Mutating a minibinder against a bacterial CarD family transcriptional regulator

The target, a CarD family transcriptional regulator or one domain of it: MKVEILGKRRNNLMFNTGDKVVYPLYGAGVIDAIEEHTVLGELQRYYIVRLLIGGMKVMVPVMPIKEQMKLRKIIEKDDMNRVMDVLENSQIPIIQDWKARYQTNLEKMKTGCIYKVAEVTKNLFCRNKEKGLSSAEKRLFETACSAITSEIAFVQDIGLEQANIMVSTILAQN

The starting binder: NIEKEIFSQIALLKYIIFQASKKGKEQGIKEHKKALKDSKKLLKKYPESENAKLIIPAIAQSEFSIEELKS

Co-folded model of the target and the binder:
């Protein structure tokens, strides 16, 4: 009997099916499945994450790889007040060079940290009101809004429309 | 340098694959097939590059997306 070997080969997964998670840039979703896929002769396991907005399925490698953004669970409900405070009150100095500004915001988004995503969201919202956004910045703003909205919807257990109204209202208050 | 170019090509391919996943059935499958061809070319061009292998999850994503769109 190989009980010890079987125990050592059991899934020691960081996440399980049904977990509500966030993938940086892509937003919040649910782990629908854990699947094995062979790519170029290599068998690897993937989390299959179904995104809340749009329903897209994203494959995230179970084993960490270099340069991969990190999957995380959604934040706790008690932390949501801090997120809302950032969305309302964040004031980050405007970087004058548009390429540096875009790259700085993109790097914040890639961290997956909801507070940094909220900073980007407020910064781009205010920039848009003052001077407008380039096409690339508009897409980044939409990405940031979708990420925040989808996570709020899960954390607060509300619909996407209601979550979107909450975000829009809070951004406009300062 | 070559590794910076490889990273740039991977980033572009990942962006193309992300956008293809938003397209309708016929156009999405078409764009994923092209992205797969280009991703495999990247690996053939740089067979010893550890960084080129970072495209492998994007290949998996495109293959998965094609099957989802067909079903």
């Amino acid at each position: 009997m190989k009980v010890e070997i079987l125990g050592k080969r059991r899934n020691n997964l960081m996440f399980n099916t049904g977990d509500k998670v966030v993938y940086p840039l892509y937003g919040a979703g649910v782990i629908d499945a854990i699947e094995e896929h062979t790519v170029l002769g290599e068998l690897q396991r993937y989390y299959i994450v179904r995104l809340l907005i749009g329903g897209m399925k994203v494959m995230v490698p179970v084993m960490p790889i270099k340069e991969q953004m990190k999957l995380r669970k959604i934040i706790e409900k008690d932390d949501m007040n801090r997120v809302m405070d950032v969305l309302e009150n964040s004031q980050i100095p405007i970087i004058q060079d548009w390429k540096a500004r875009y790259q700085t915001n993109l790097e914040k988004m890639k961290t997956g940290c909801i507070y940094k995503v909220a900073e980007v969201t407020k910064n781009l919202f205010c920039r848009n009101k003052e001077k407008g956004l380039s096409s690339a910045e508009k897409r980044l703003f939409e990405t940031a809004c979708s990420a925040i909205t989808s996570e709020i919807a899960f954390v607060q257990d509300i619909g996407l429309e209601q979550a979107n109204i909450m975000v829009s209202t809070i951004l406009a208050q300062n | 340098n070559i590794e910076k170019e490889i990273f740039s090509q991977i980033a572009l391919l990942k962006y193309i694959i992300f956008q293809a996943s938003k397209k309708g059935k016929e156009q999405g499958i078409k764009e994923h097939k092209k992205a797969l061809k280009d991703s495999k070319k990247l690996l053939k061009k740089y067979p010893e590059s550890e960084n080129a292998k970072l495209i492998i999850p994007a290949i998996a994503q495109s293959e998965f997306s094609i099957e989802e769109l067909k079903s």

All structures and effects described here are computational predictions, and none comes from experiment.

1. Binder K14, in the first helix, has no lasting contact with the target. Does K14M leave predicted affinity intact? No, it actually rises greatly, and this variant becomes the incumbent. M14 nestles among target Y23, L25, Y26 and M69 and forms a backbone hydrogen bond with Y26. The binder shifts, bringing its F7 against target M69, L106 and K110 while its I59 leaves target V39. Methionine probably suits this hydrophobic patch, where burying a charged lysine would be costly.

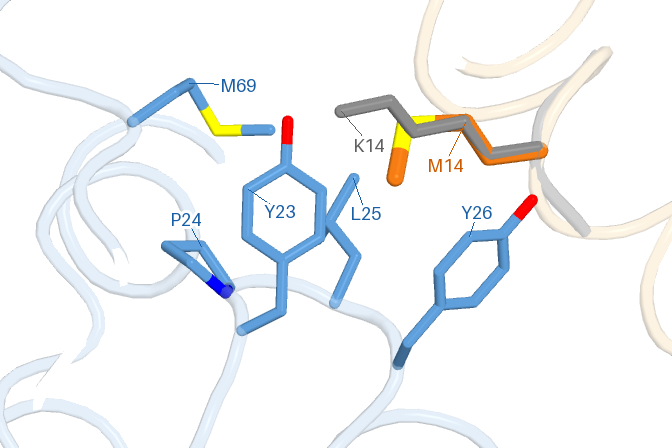
K14M near target Y23, L25, Y26 and M69, with the old binder laid onto the new pose, the old side chain gray, the new one orange and target residues blue. These views use one predicted model apiece and draw its polar contacts as dashes; the text goes by what most predictions agree on, which may be fewer bonds.

2. Binder E68, in the third helix, grazes target K57. Does E68Q reduce the predicted hold on the target? Yes, the hold is reduced, and the incumbent stays. Q68 grazes K57 too, so the loss likely reflects the missing attraction between opposite charges.

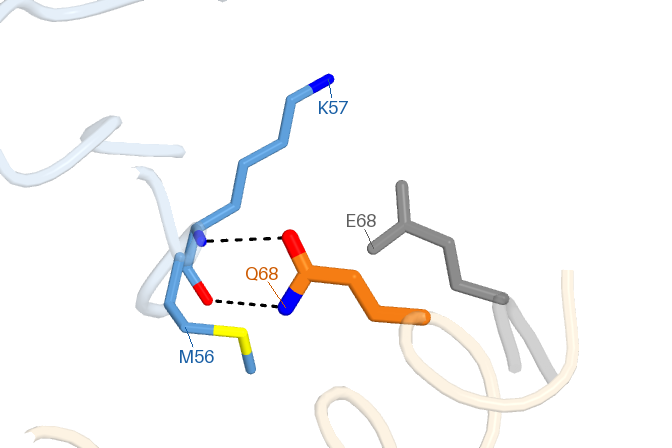
E68Q beside target M56 and K57.

3. Binder L13, in the first helix, makes no consistent target contact. Is binding predicted to be tighter, looser or the same with L13Y? Much looser, and the variant cannot be placed reliably on the target. Contacts do not explain this, though the larger ring might disturb the binder's own packing.

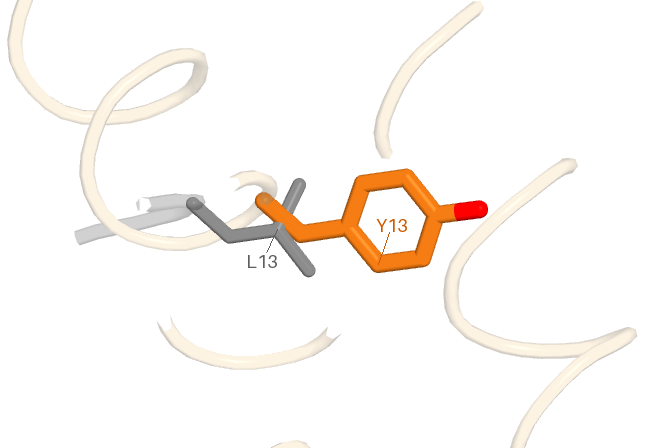
L13Y, with no target residue close enough to draw.

4. Binder E50, in a loop, rests against target K66. Does E50K preserve predicted affinity? Yes, it is about the same, and the incumbent stays. K50 lies against target E67 instead. With neighbors of both signs available, this position can apparently accommodate either charge.

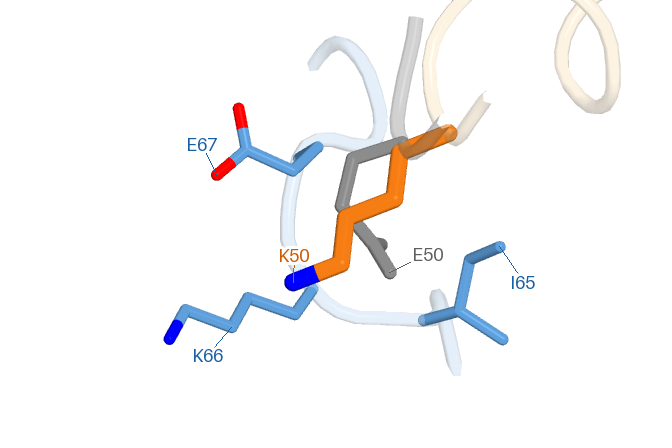
E50K near target I65, K66 and E67.

5. Binder F7, in the first helix, sits against target M69, L106 and K110. Does F7M weaken the modelled hold? Yes, severely, and no dependable binding arrangement emerges. Methionine is also hydrophobic, but it may fill this site less well than a broad, rigid ring.

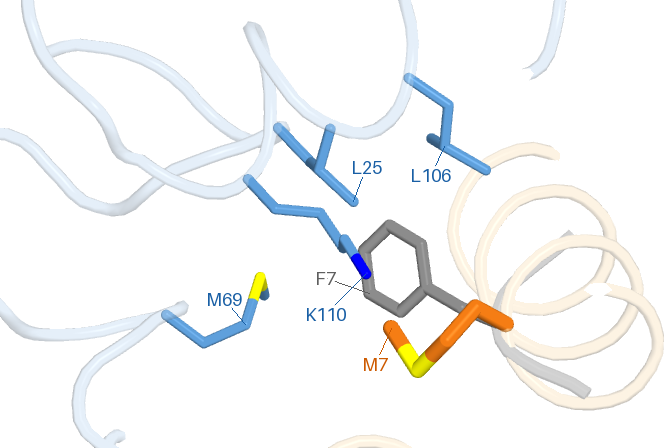
F7M among target L25, M69, L106 and K110.

6. Binder K22, in the first helix, brushes target E142. What is the predicted verdict on K22E: tighter, looser or the same? Much looser. E22 keeps no regular contact, and the binder shifts. Its F64 gains target I48, but its A11 leaves target L106, its L12 leaves target R139, and its M14 loses the hydrogen bond to target Y26. Repulsion between E22 and target E142 is a plausible cause.

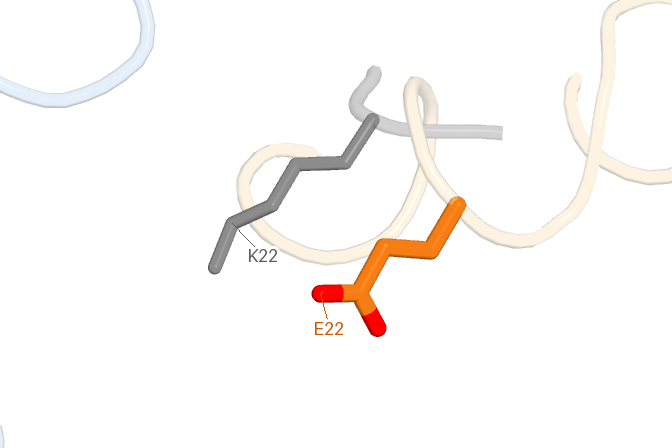
K22E, with the old binder laid onto the new pose and no target residue close enough to draw.

7. The incumbent's loop residue E50 leans on target K66. Does E50D leave predicted affinity intact? Yes, it is essentially unchanged, so the mutation is not kept. D50 contacts target I65 and forms a salt bridge with K66. An exposed ion pair may gain little over contact with water.

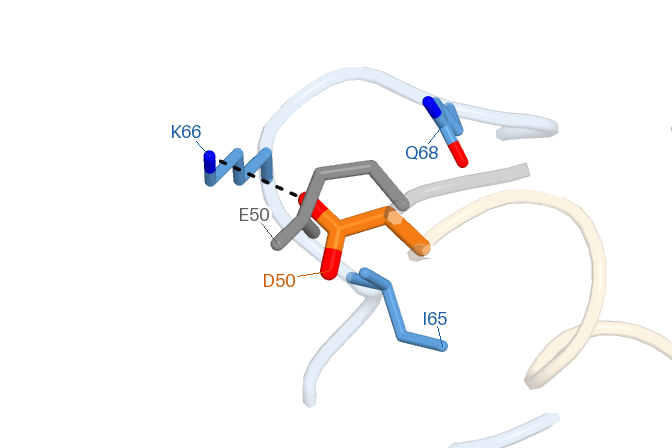
E50D near target I65, K66 and Q68.

8. In the binder's first helix, K4 skims target Q103 and E107, and S8 hydrogen-bonds to Q103. Do K4Q and S8A together loosen the predicted hold? No, it is about the same, and the incumbent stays. Q4 skims the same residues, A8 lightly touches target Y102, Q103 and L106, and binder A11 loses target L106. The serine's hydrogen bond seems dispensable, at least in this combination.

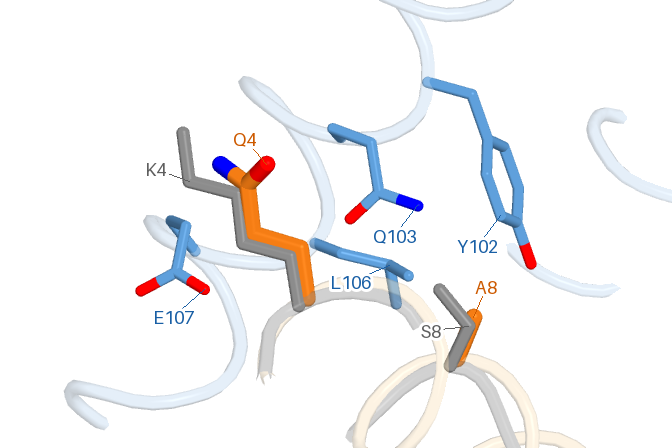
K4Q and S8A near target Y102, Q103, L106 and E107.

9. Binder Q19, in the first helix, just reaches target E142. Should Q19M bind more tightly, more loosely or the same? Far more loosely, by prediction, with no trustworthy placement on the target. The polar amide may matter here, but such a faint contact does not explain so large a loss.

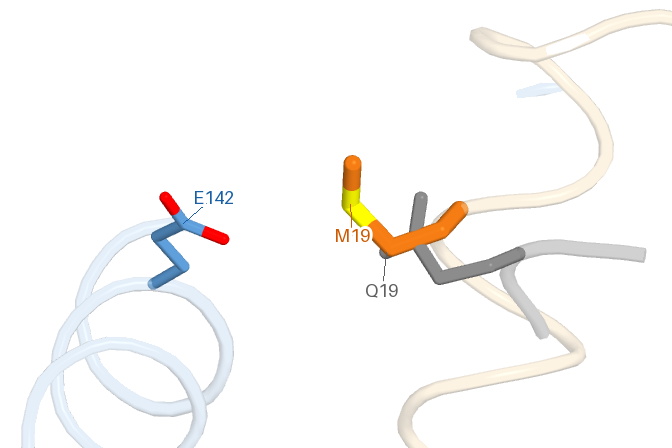
Q19M near target E142.

10. Binder K22 makes glancing contact with target E142. Does predicted affinity survive K22N? Yes, it is about the same, and the incumbent stays. N22 grazes target G54. Set beside K22E, this suggests that the position tolerates losing its positive charge but not gaining a negative one.

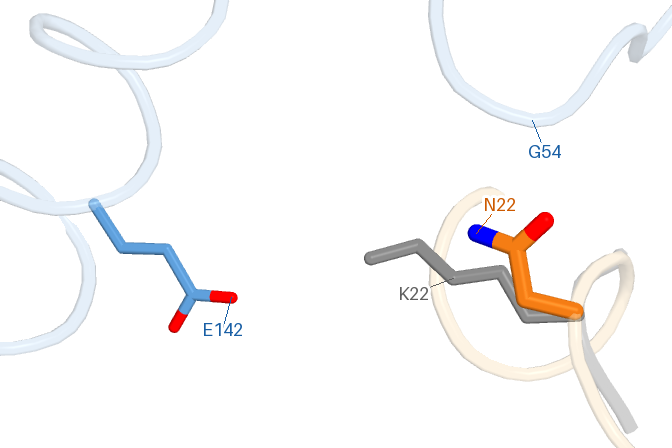
K22N near target G54 and E142.

11. Binder E5, in the first helix, forms a salt bridge with target K99, while binder F64, in the third, lies against target K57 and M59. Do E5L and F64L together reduce the computed hold? Yes, greatly. L5 has no lasting contact, although L64 still meets K57 and M59. Target Y26 loses both its hydrogen bond with binder M14 and its contact with binder F18. The missing salt bridge, the smaller side chain at 64, or both could be responsible.

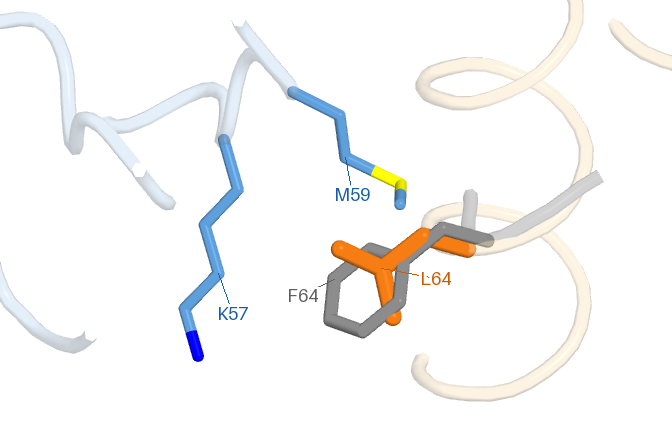
F64L against target K57 and M59.

12. Binder Q61, in the third helix, rests on target V58. Is predicted binding tighter, looser or the same with Q61K? Much looser, and the variant's position is uncertain. In the starting model, Q61 hydrogen-bonds to the backbone of target K57 and M59. An amide can both donate and accept such bonds, whereas lysine only donates and brings a charge, which probably suits this strand poorly.

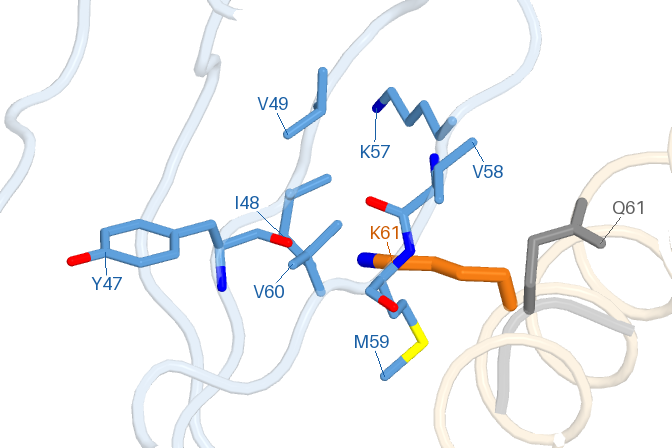
Q61K near target K57, V58, M59 and V60, with the variant laid onto the earlier design's pose.

13. In the binder's first helix, E5 pairs with target K99, and F18 fits against target Y26, L51 and I53. Do E5V and F18Y leave predicted affinity intact? No, it drops sharply. V5 makes no regular contact, and Y18 keeps I53 but trades Y26 and L51 for target S146. Binder F7 leaves target L106, and binder M14 and N51 lose their hydrogen bonds to target Y26 and K110, respectively. The added hydroxyl may fit the hydrophobic site badly, but its effect cannot be separated from the lost salt bridge.

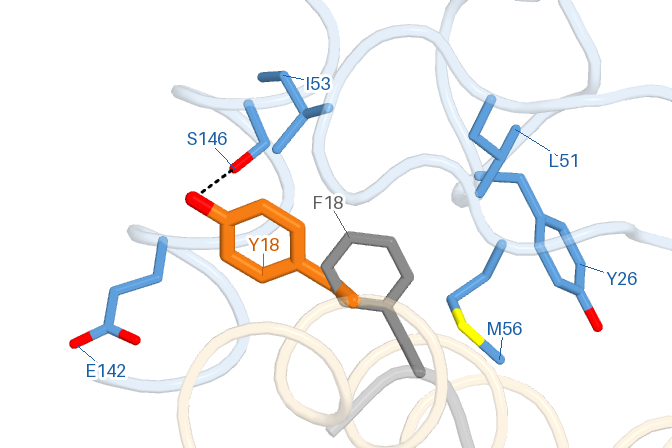
F18Y near target Y26, L51, I53 and S146.

14. Binder S8 hydrogen-bonds to target Q103, while binder K40, in the second helix, has no persistent target contact. Do S8W and K40M weaken the predicted hold? Yes, by a wide margin, and no reliable complex is found. Since alanine is tolerated at position 8 alongside K4Q, crowding by tryptophan is a reasonable guess, though K40M may contribute.

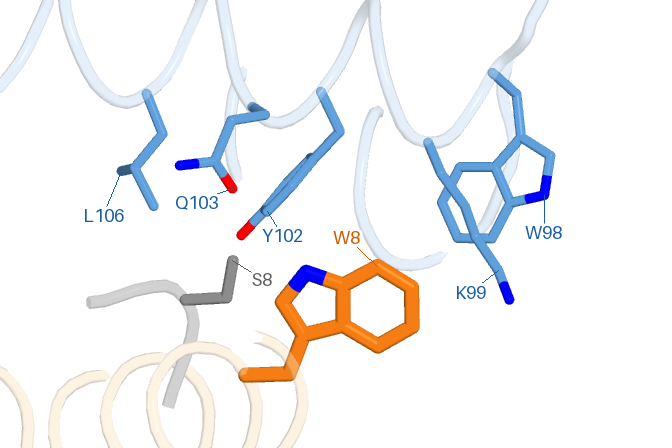
S8W near target W98, K99, Y102, Q103 and L106.

15. Binder Q19 lies at the edge of contact with target E142. What is the predicted verdict on Q19K: tighter, looser or the same? Much looser, with no convincing placement. Lysine might be expected to pair with E142, yet it fares poorly, as methionine does. The contacts leave this preference for glutamine unexplained.

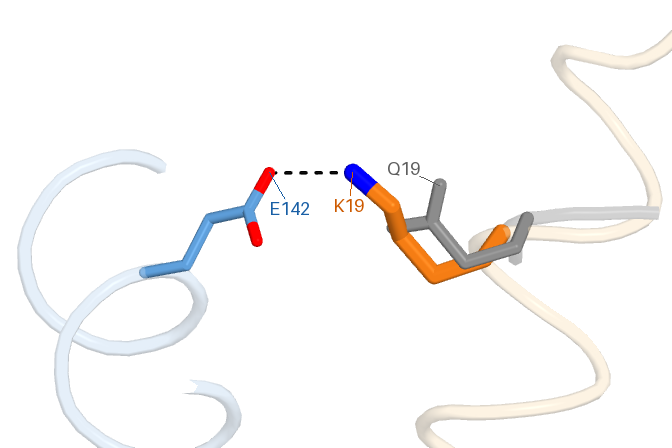
Q19K near target E142.

16. Binder E5 bridges to target K99, and binder I17, also in the first helix, presses against target M56. Do E5Q and I17Y preserve predicted affinity? No, it falls steeply, and the binding arrangement becomes uncertain. Tyrosine may be too bulky here, or the charge of E5 may be needed. Every variant that replaces E5 fares badly, but each carries a second mutation.

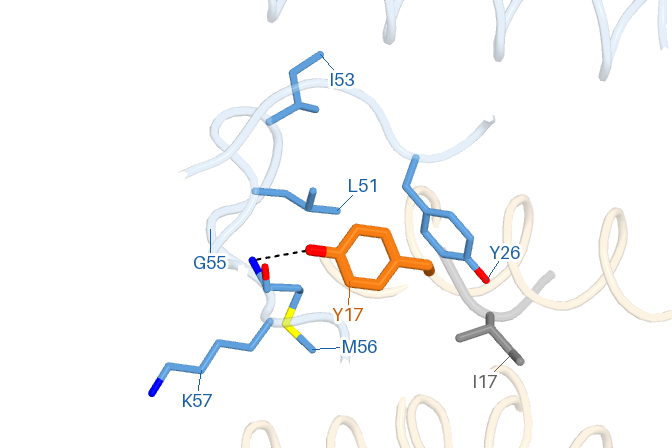
I17Y near target Y26, L51, I53 and M56.

17. Binder F7 spans target M69, L106 and K110. Does F7I reduce the modelled hold? Yes, drastically, and the variant cannot be positioned with any assurance. Together with F7M, this suggests that hydrophobicity alone is insufficient and that the site favors the ring's size and flat shape.

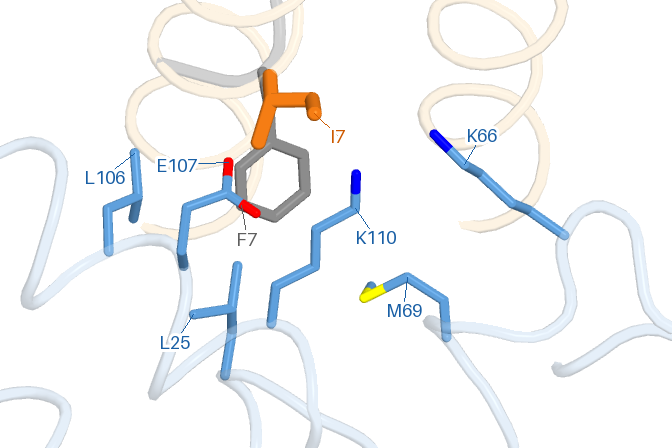
F7I near target L25, M69, L106 and K110, with the variant laid onto the earlier design's pose.

18. In the binder's third helix, K53 grazes target I65, and S65 has no sustained target contact. Is predicted binding tighter, looser or the same with K53D and S65N? Tighter, and this variant becomes the incumbent. D53 settles against target I65, N65 brushes target M56 and K57, and binder E68 now forms a salt bridge with K57. That bridge may contribute, consistent with the cost of E68Q, but neither mutation can be credited alone.

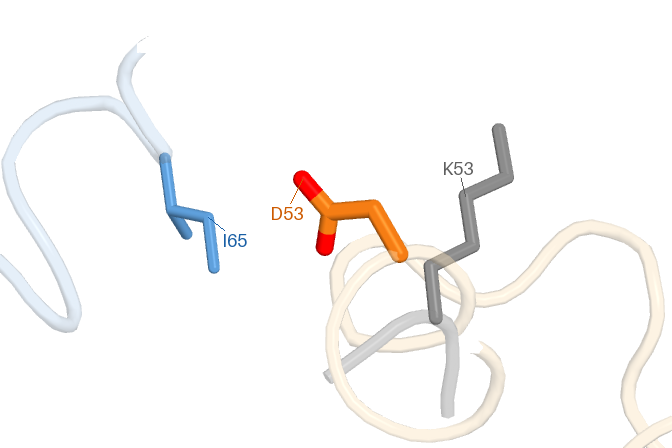
K53D beside target I65.

The best design carries K14M, K53D and S65N, and is predicted to bind far better than the starting binder, with a confidently modelled interface.

Its sequence: NIEKEIFSQIALLMYIIFQASKKGKEQGIKEHKKALKDSKKLLKKYPESENADLIIPAIAQSEFNIEELKS

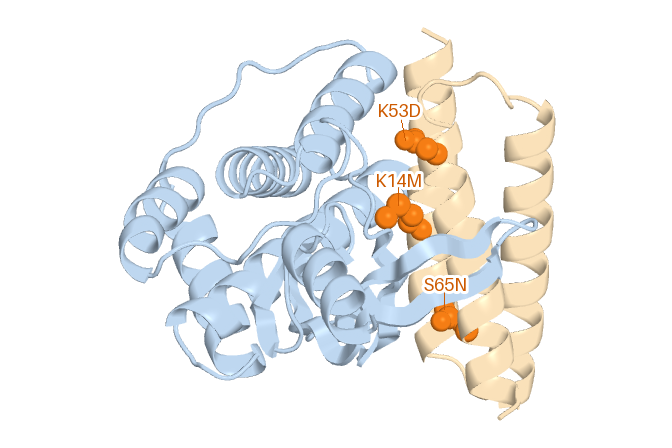
The whole final complex, with the target pale blue, the binder pale orange and side chains that differ from the start shown as orange spheres.

The predictions favor a binder that covers this target's hydrophobic patches with its first helix. That means methionine at binder position 14 against target L25, Y26 and M69, and phenylalanine at 7 against target M69, L106 and K110. Binder F18, against target Y26, L51 and I53, and binder I17, against target M56, also seem worth keeping, although each is changed only in a double mutant. The same caution applies to the salt bridge between binder E5 and target K99.

In the third helix, the predictions favor glutamine at 61 to hydrogen-bond with the backbone of target K57 and M59, a negative charge at 68 for target K57, and D53 and N65 as a pair. Binder A60 and F64 lie against target M59, though neither is tested alone. Binder position 50 accepts either charge without gain.

The predictions disfavor methionine or isoleucine at binder position 7, tyrosine at 13, methionine or lysine at 19, glutamate at 22, lysine at 61 and, less certainly, a bulky side chain at 8.